# Tuning a nanobody against a ToxN/AbiQ family toxin

The target was a type III toxin-antitoxin system ToxN/AbiQ family toxin from Coriobacteriia: MNSKIVFLTNSFYQDHPNPPFKEMEQKQNRPYIVFLVEIEGHTWAIPFRSHIRHRHAFFTDAKNKCGIDYSKAVVVDKPEYIDQQVRPHLRQNEYEALRGNEFAVQKGFEKYIKLYKRAVRSGHPRYQSLIKYSTLQNYDL

The starting binder was a 115-residue nanobody: QLQLVESGGGLVQAGGSMRLSCAASRNIIIYTTGWHRQAPGKQRELVAKIGLFSIDYADSVKGRFTISRDNTKNTVYLQMNSLKVEDTAVYYCAAINTRSGEEYWGQGTQVTVSS

The site centered on target residues Q137 to L141, with F21, H42, W44, V75 and D77 nearby. Binder CDR1 and CDR3 both hydrogen-bonded to target D140, while CDR2 covered a largely hydrophobic patch. Numbering is sequential along each chain, without an antibody scheme.

Every structure and binding outcome here was computed rather than measured. Each mutant was made from the best binder so far, the parent, and its replacements were kept only if it did better.

## CDR1 and CDR3 around target D140

For I29R with N97H, the predicted binding verdict was strongly unfavorable. Binder I29 had rested against target V75 and Y139, and N97 had hydrogen-bonded to the target's N138 backbone. The mutant could not be placed reliably. A charge on that nonpolar surface may have been costly, but histidine could also have contributed.

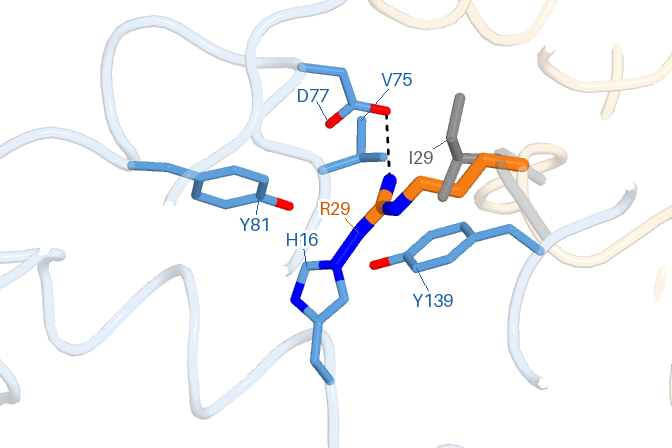
I29R near target V75, D77 and Y139, with the old side chain gray, the new one orange and target residues blue. Dashes in these pictures mark polar contacts in a single prediction; some don't hold up in repeat predictions, and the text doesn't count them.

Relative to the parent, I30V with T98R strengthened the predicted association. The smaller V30 still touched target F21, N138 and Y139 and kept its backbone hydrogen bond with D140. Binder R98 preserved its own backbone bond to target D140 and turned threonine's side-chain hydrogen bond into a salt bridge. That charge pairing is a plausible explanation, though neither replacement was tested alone. This mutant became the parent.

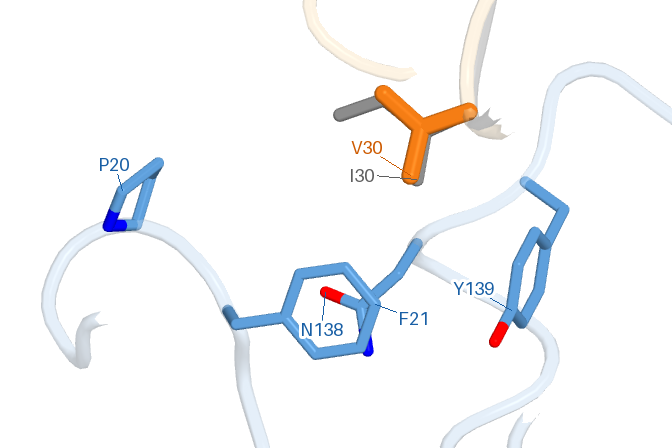
I30V beside target F21, N138 and Y139.

The thing to know about N27Q, V30W and I96D is that together they greatly weakened the modelled interaction. Binder N27 had hydrogen-bonded to target D77 and Y81, and I96 had grazed D140. No trustworthy pose emerged. Tryptophan may have overfilled valine's place against target F21, and aspartate may have repelled target D140.

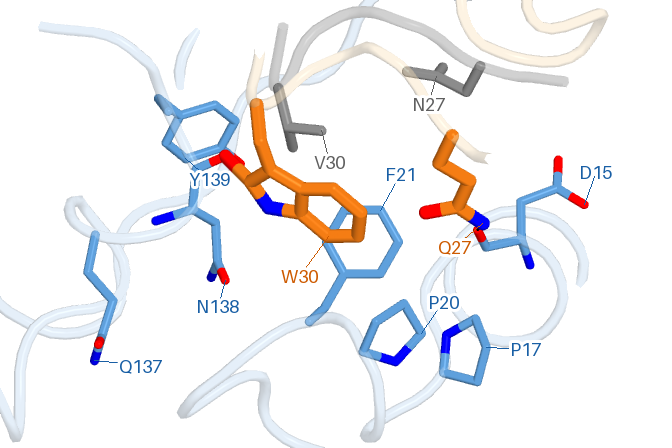
V30W and N27Q with target P20, F21, N138 and Y139.

Looking at Y31F with R99K, the computed verdict was very unfavorable. Binder Y31 had only brushed target D140, and R99 had lain loosely by target Y116, I131, Q137 and D140. Such light contacts do not explain why two conservative replacements left no convincing complex.

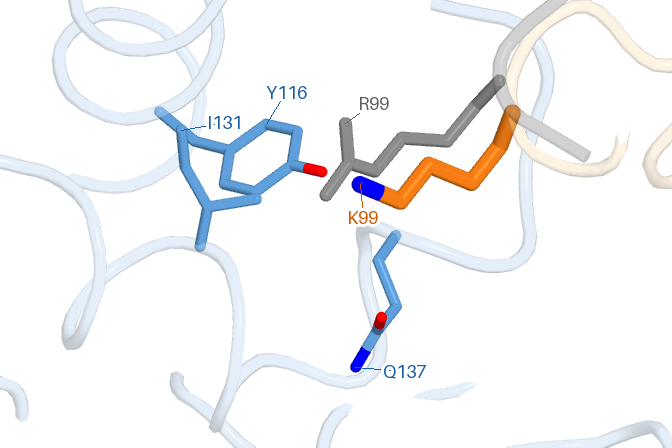
R99K laid onto the parent's pose, near target Y116, I131 and Q137.

## CDR2 and its neighboring loops

Compared with the parent, V30I, G51S and R98K sharply weakened the predicted association. The binding geometry became uncertain, although isoleucine had fitted position 30 in the starting binder. Lysine may not have reproduced arginine's pairing with target D140. Binder G51 had no consistent target contact, but serine could have changed the loop's shape.

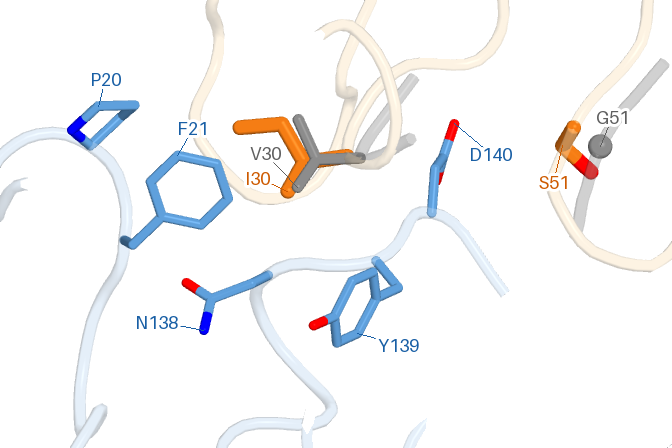
V30I and G51S with target F21, Y139 and D140.

L52Y with F53E greatly weakened the modelled interaction. Binder L52 had nestled among target H42, W44, V75, Y139 and L141, while F53 lay against target E40, I113 and L141. There was no dependable new pose, but tyrosine may have been too bulky, and glutamate would have brought negative charge beside target E40.

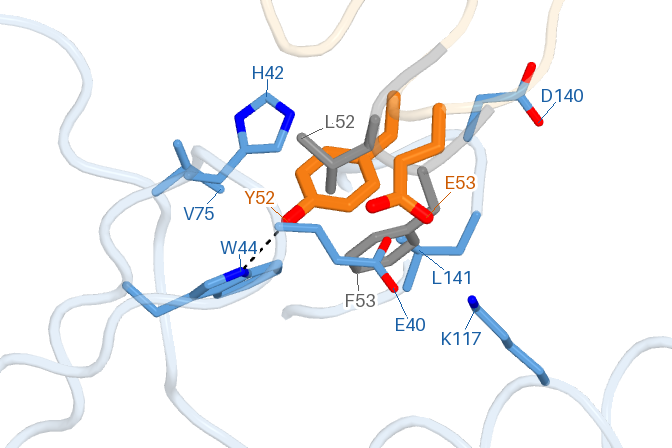
L52Y and F53E among target E40, H42, W44 and L141.

The predicted verdict on V30S, Y31N and L52S was heavily unfavorable. Binder V30 and L52 had both covered target Y139 and its hydrophobic neighbors, with Y31 at the margin. The mutant found no clear docking position, perhaps because small polar side chains could not bury that surface.

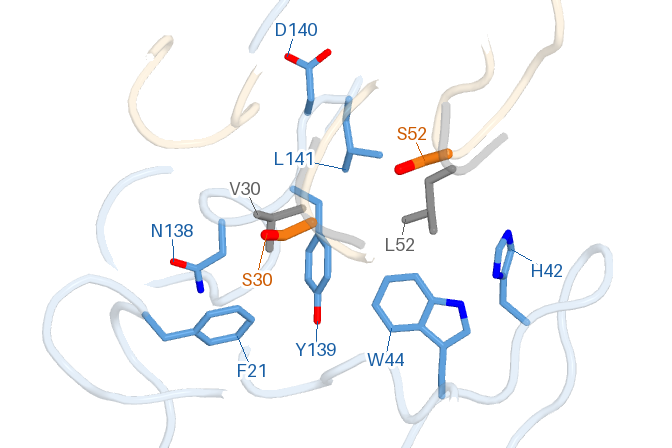
L52S and V30S laid onto the parent's pose, near target F21, W44 and Y139.

Against the parent, Y31F with L52I made the expected association much weaker. The fit of binder L52 by target H42 and W44 gave way to an unresolved interface. Isoleucine branches closer to the backbone, so shape may matter here, but losing the binder's Y31 hydroxyl could equally have been responsible.

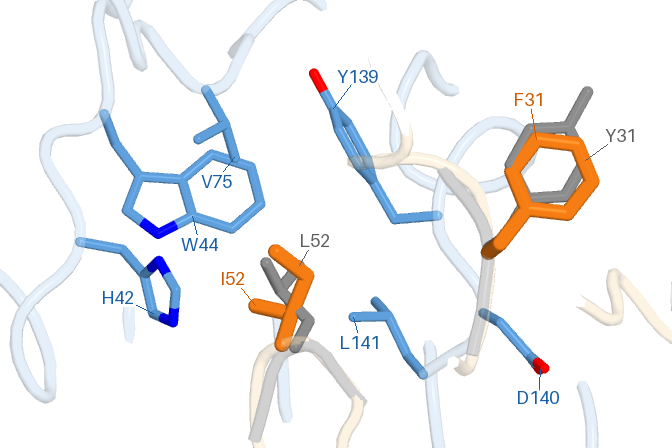
L52I and Y31F with target H42, W44, Y139 and D140.

Together, I55T, I96T and R99H severely weakened the computed interaction. Binder I55 had made no lasting target contact, and I96 and R99 only glancing ones. The mutant's placement was unreliable, and the old contacts offer little explanation.

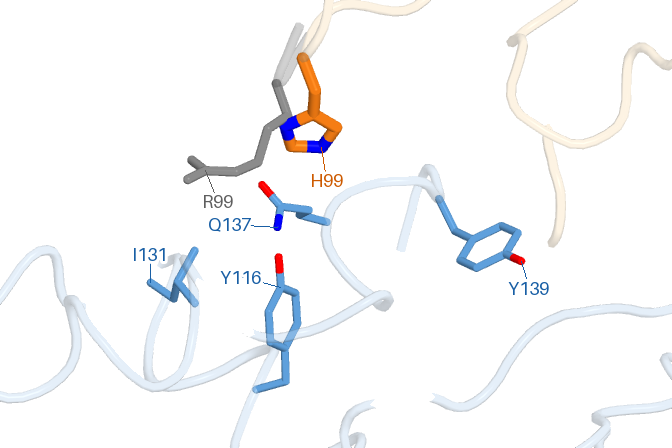
R99H near target Y116, I131 and Q137.

For L52S with N97Y, the binding prediction was strongly unfavorable. No credible complex formed. Serine presumably gave up leucine's packing around target W44, while tyrosine may have disrupted the hydrogen bond from binder position 97 to the target's N138 backbone.

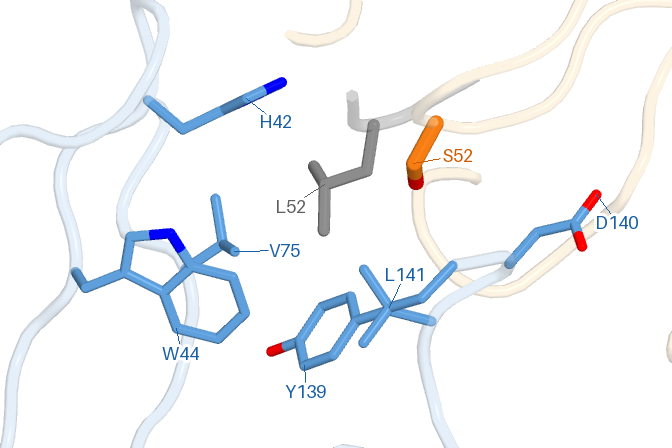
L52S among target H42, W44, V75 and L141.

## The CDR3 and CDR1 edges, by target Q137 and D77

Relative to the parent, I96L, N97R and S100Y strengthened the predicted association. Binder S100 had had no stable partner, whereas Y100 leaned on target K22 and hydrogen-bonded to the backbone and side chain of target Q137. Binder R97 kept the bond to target N138 but stopped packing against D140, L96 stayed peripheral, and F53 gained contact with target W44. Tyrosine's reach probably helped, although its share was not isolated. This mutant became the parent.

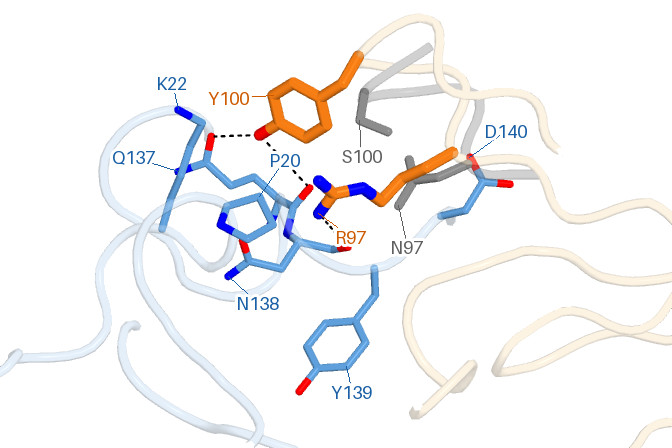
N97R and S100Y with target K22, Q137 and N138.

The main point about N27D with R98N is that it greatly weakened the modelled interaction. Binder D27 hydrogen-bonded to target H16 instead of D77, possibly because the two acids repelled. Binder N98 kept the backbone bond to target D140 but lost the salt bridge, and F53 left target W44. A new hydrogen bond from binder N71 to target D77 and added Y100 packing against target Q137 apparently did not compensate.

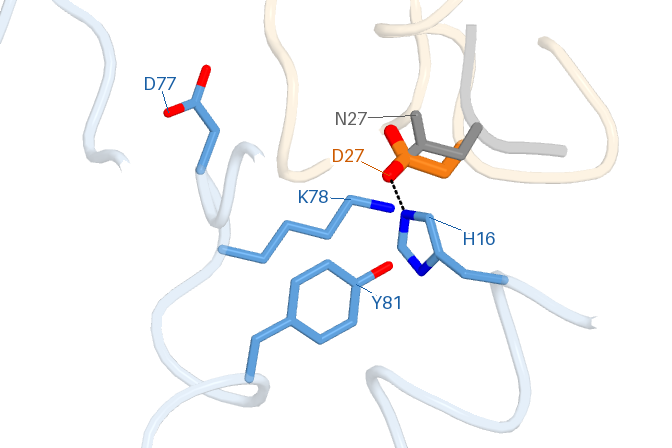
N27D near target H16, D77 and K78.

Looking at I29L, R98N and Y100P, the computed verdict was very unfavorable. In the parent, these positions had engaged target V75, D140 and the K22/Q137 edge, respectively. The mutant had no reliable pose, but asparagine cannot form a salt bridge, and proline lacks tyrosine's reach and constrains the backbone.

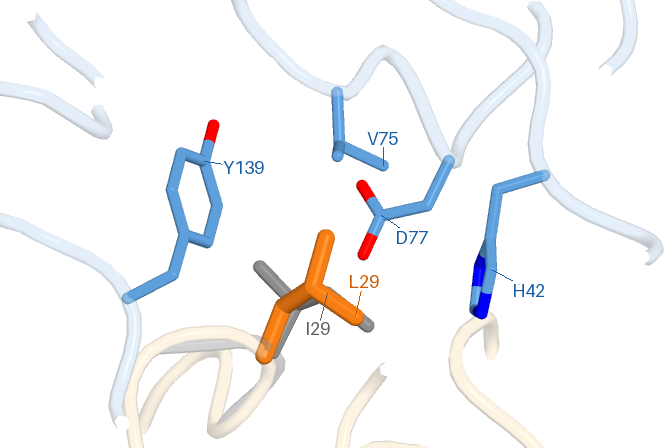
I29L laid onto the parent's pose, near target V75, D77 and Y139.

Compared with the parent, I29L, V30G and R98N left the predicted association far weaker. Binder L29 still touched target V75 and added D77. Binder G30 retained its backbone bond with target D140 but lost the packing against F21, N138 and Y139. Binder N98 hardly reached target D140, and F53 lost target W44 and I113. Reduced packing and the missing salt bridge probably both mattered.

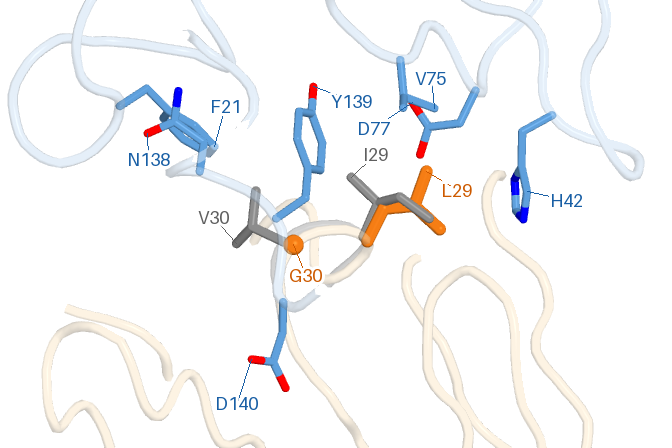
V30G and I29L with target F21, V75, N138 and Y139.

Taken together, N27D, R99K and Y100D weakened the modelled interaction. Binder D27 again traded target D77 for H16, also touching K78. Binder K99 lay against target Q137 but near the like-charged K22, and D100 held none of tyrosine's contacts. Binder V30 and R98 lost their backbone bonds to target D140, suggesting that the loops had shifted. Elsewhere, binder F53 exchanged target W44 for H42, and binder N71 hydrogen-bonded to target D77.

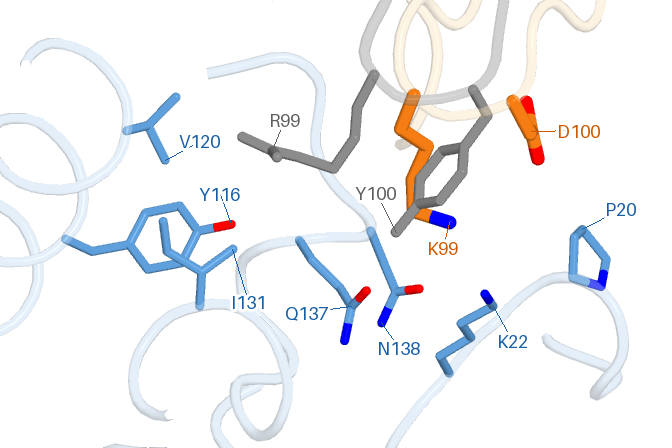
R99K and Y100D near target K22, Y116 and Q137.

## The whole interface

The best design carried I30V, I96L, N97R, T98R and S100Y: QLQLVESGGGLVQAGGSMRLSCAASRNIIVYTTGWHRQAPGKQRELVAKIGLFSIDYADSVKGRFTISRDNTKNTVYLQMNSLKVEDTAVYYCAALRRRYGEEYWGQGTQVTVSS

It was predicted to bind far better than the start, with moderate confidence in its interface.

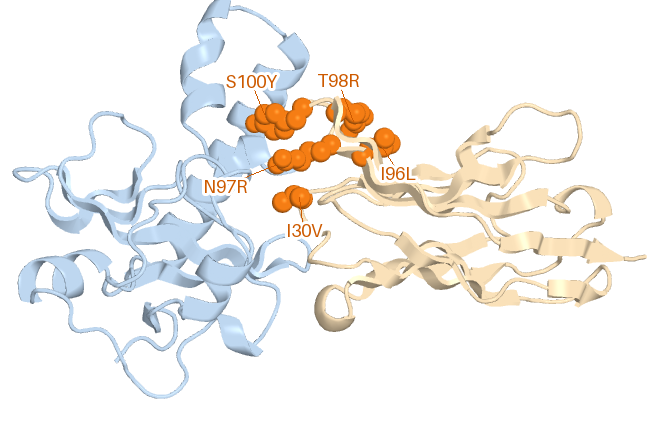
The final complex, with the target pale blue, the binder pale orange and side chains that differ from the start as orange spheres.

The predictions favored a binder that held target D140 through the backbones of positions 30 and 98, a hydrogen bond from T32 and a salt bridge from R98. Around that center, they favored aliphatic residues at binder positions 29 and 30, with L52 and F53 over the target's W44/L141 patch. At the edges, they favored neutral N27 facing target D77, a hydrogen-bond donor at binder position 97 for target N138, and Y100 reaching target K22 and Q137.

They disfavored mutants with acids at binder positions 27, 53, 96 or 100, with tiny, polar or oversized residues at 30 or 52, or with R98 replaced. Mutants that changed the lightly contacting Y31 or R99 also fared poorly. Every mutant combined replacements, so these preferences for individual positions remain inferences.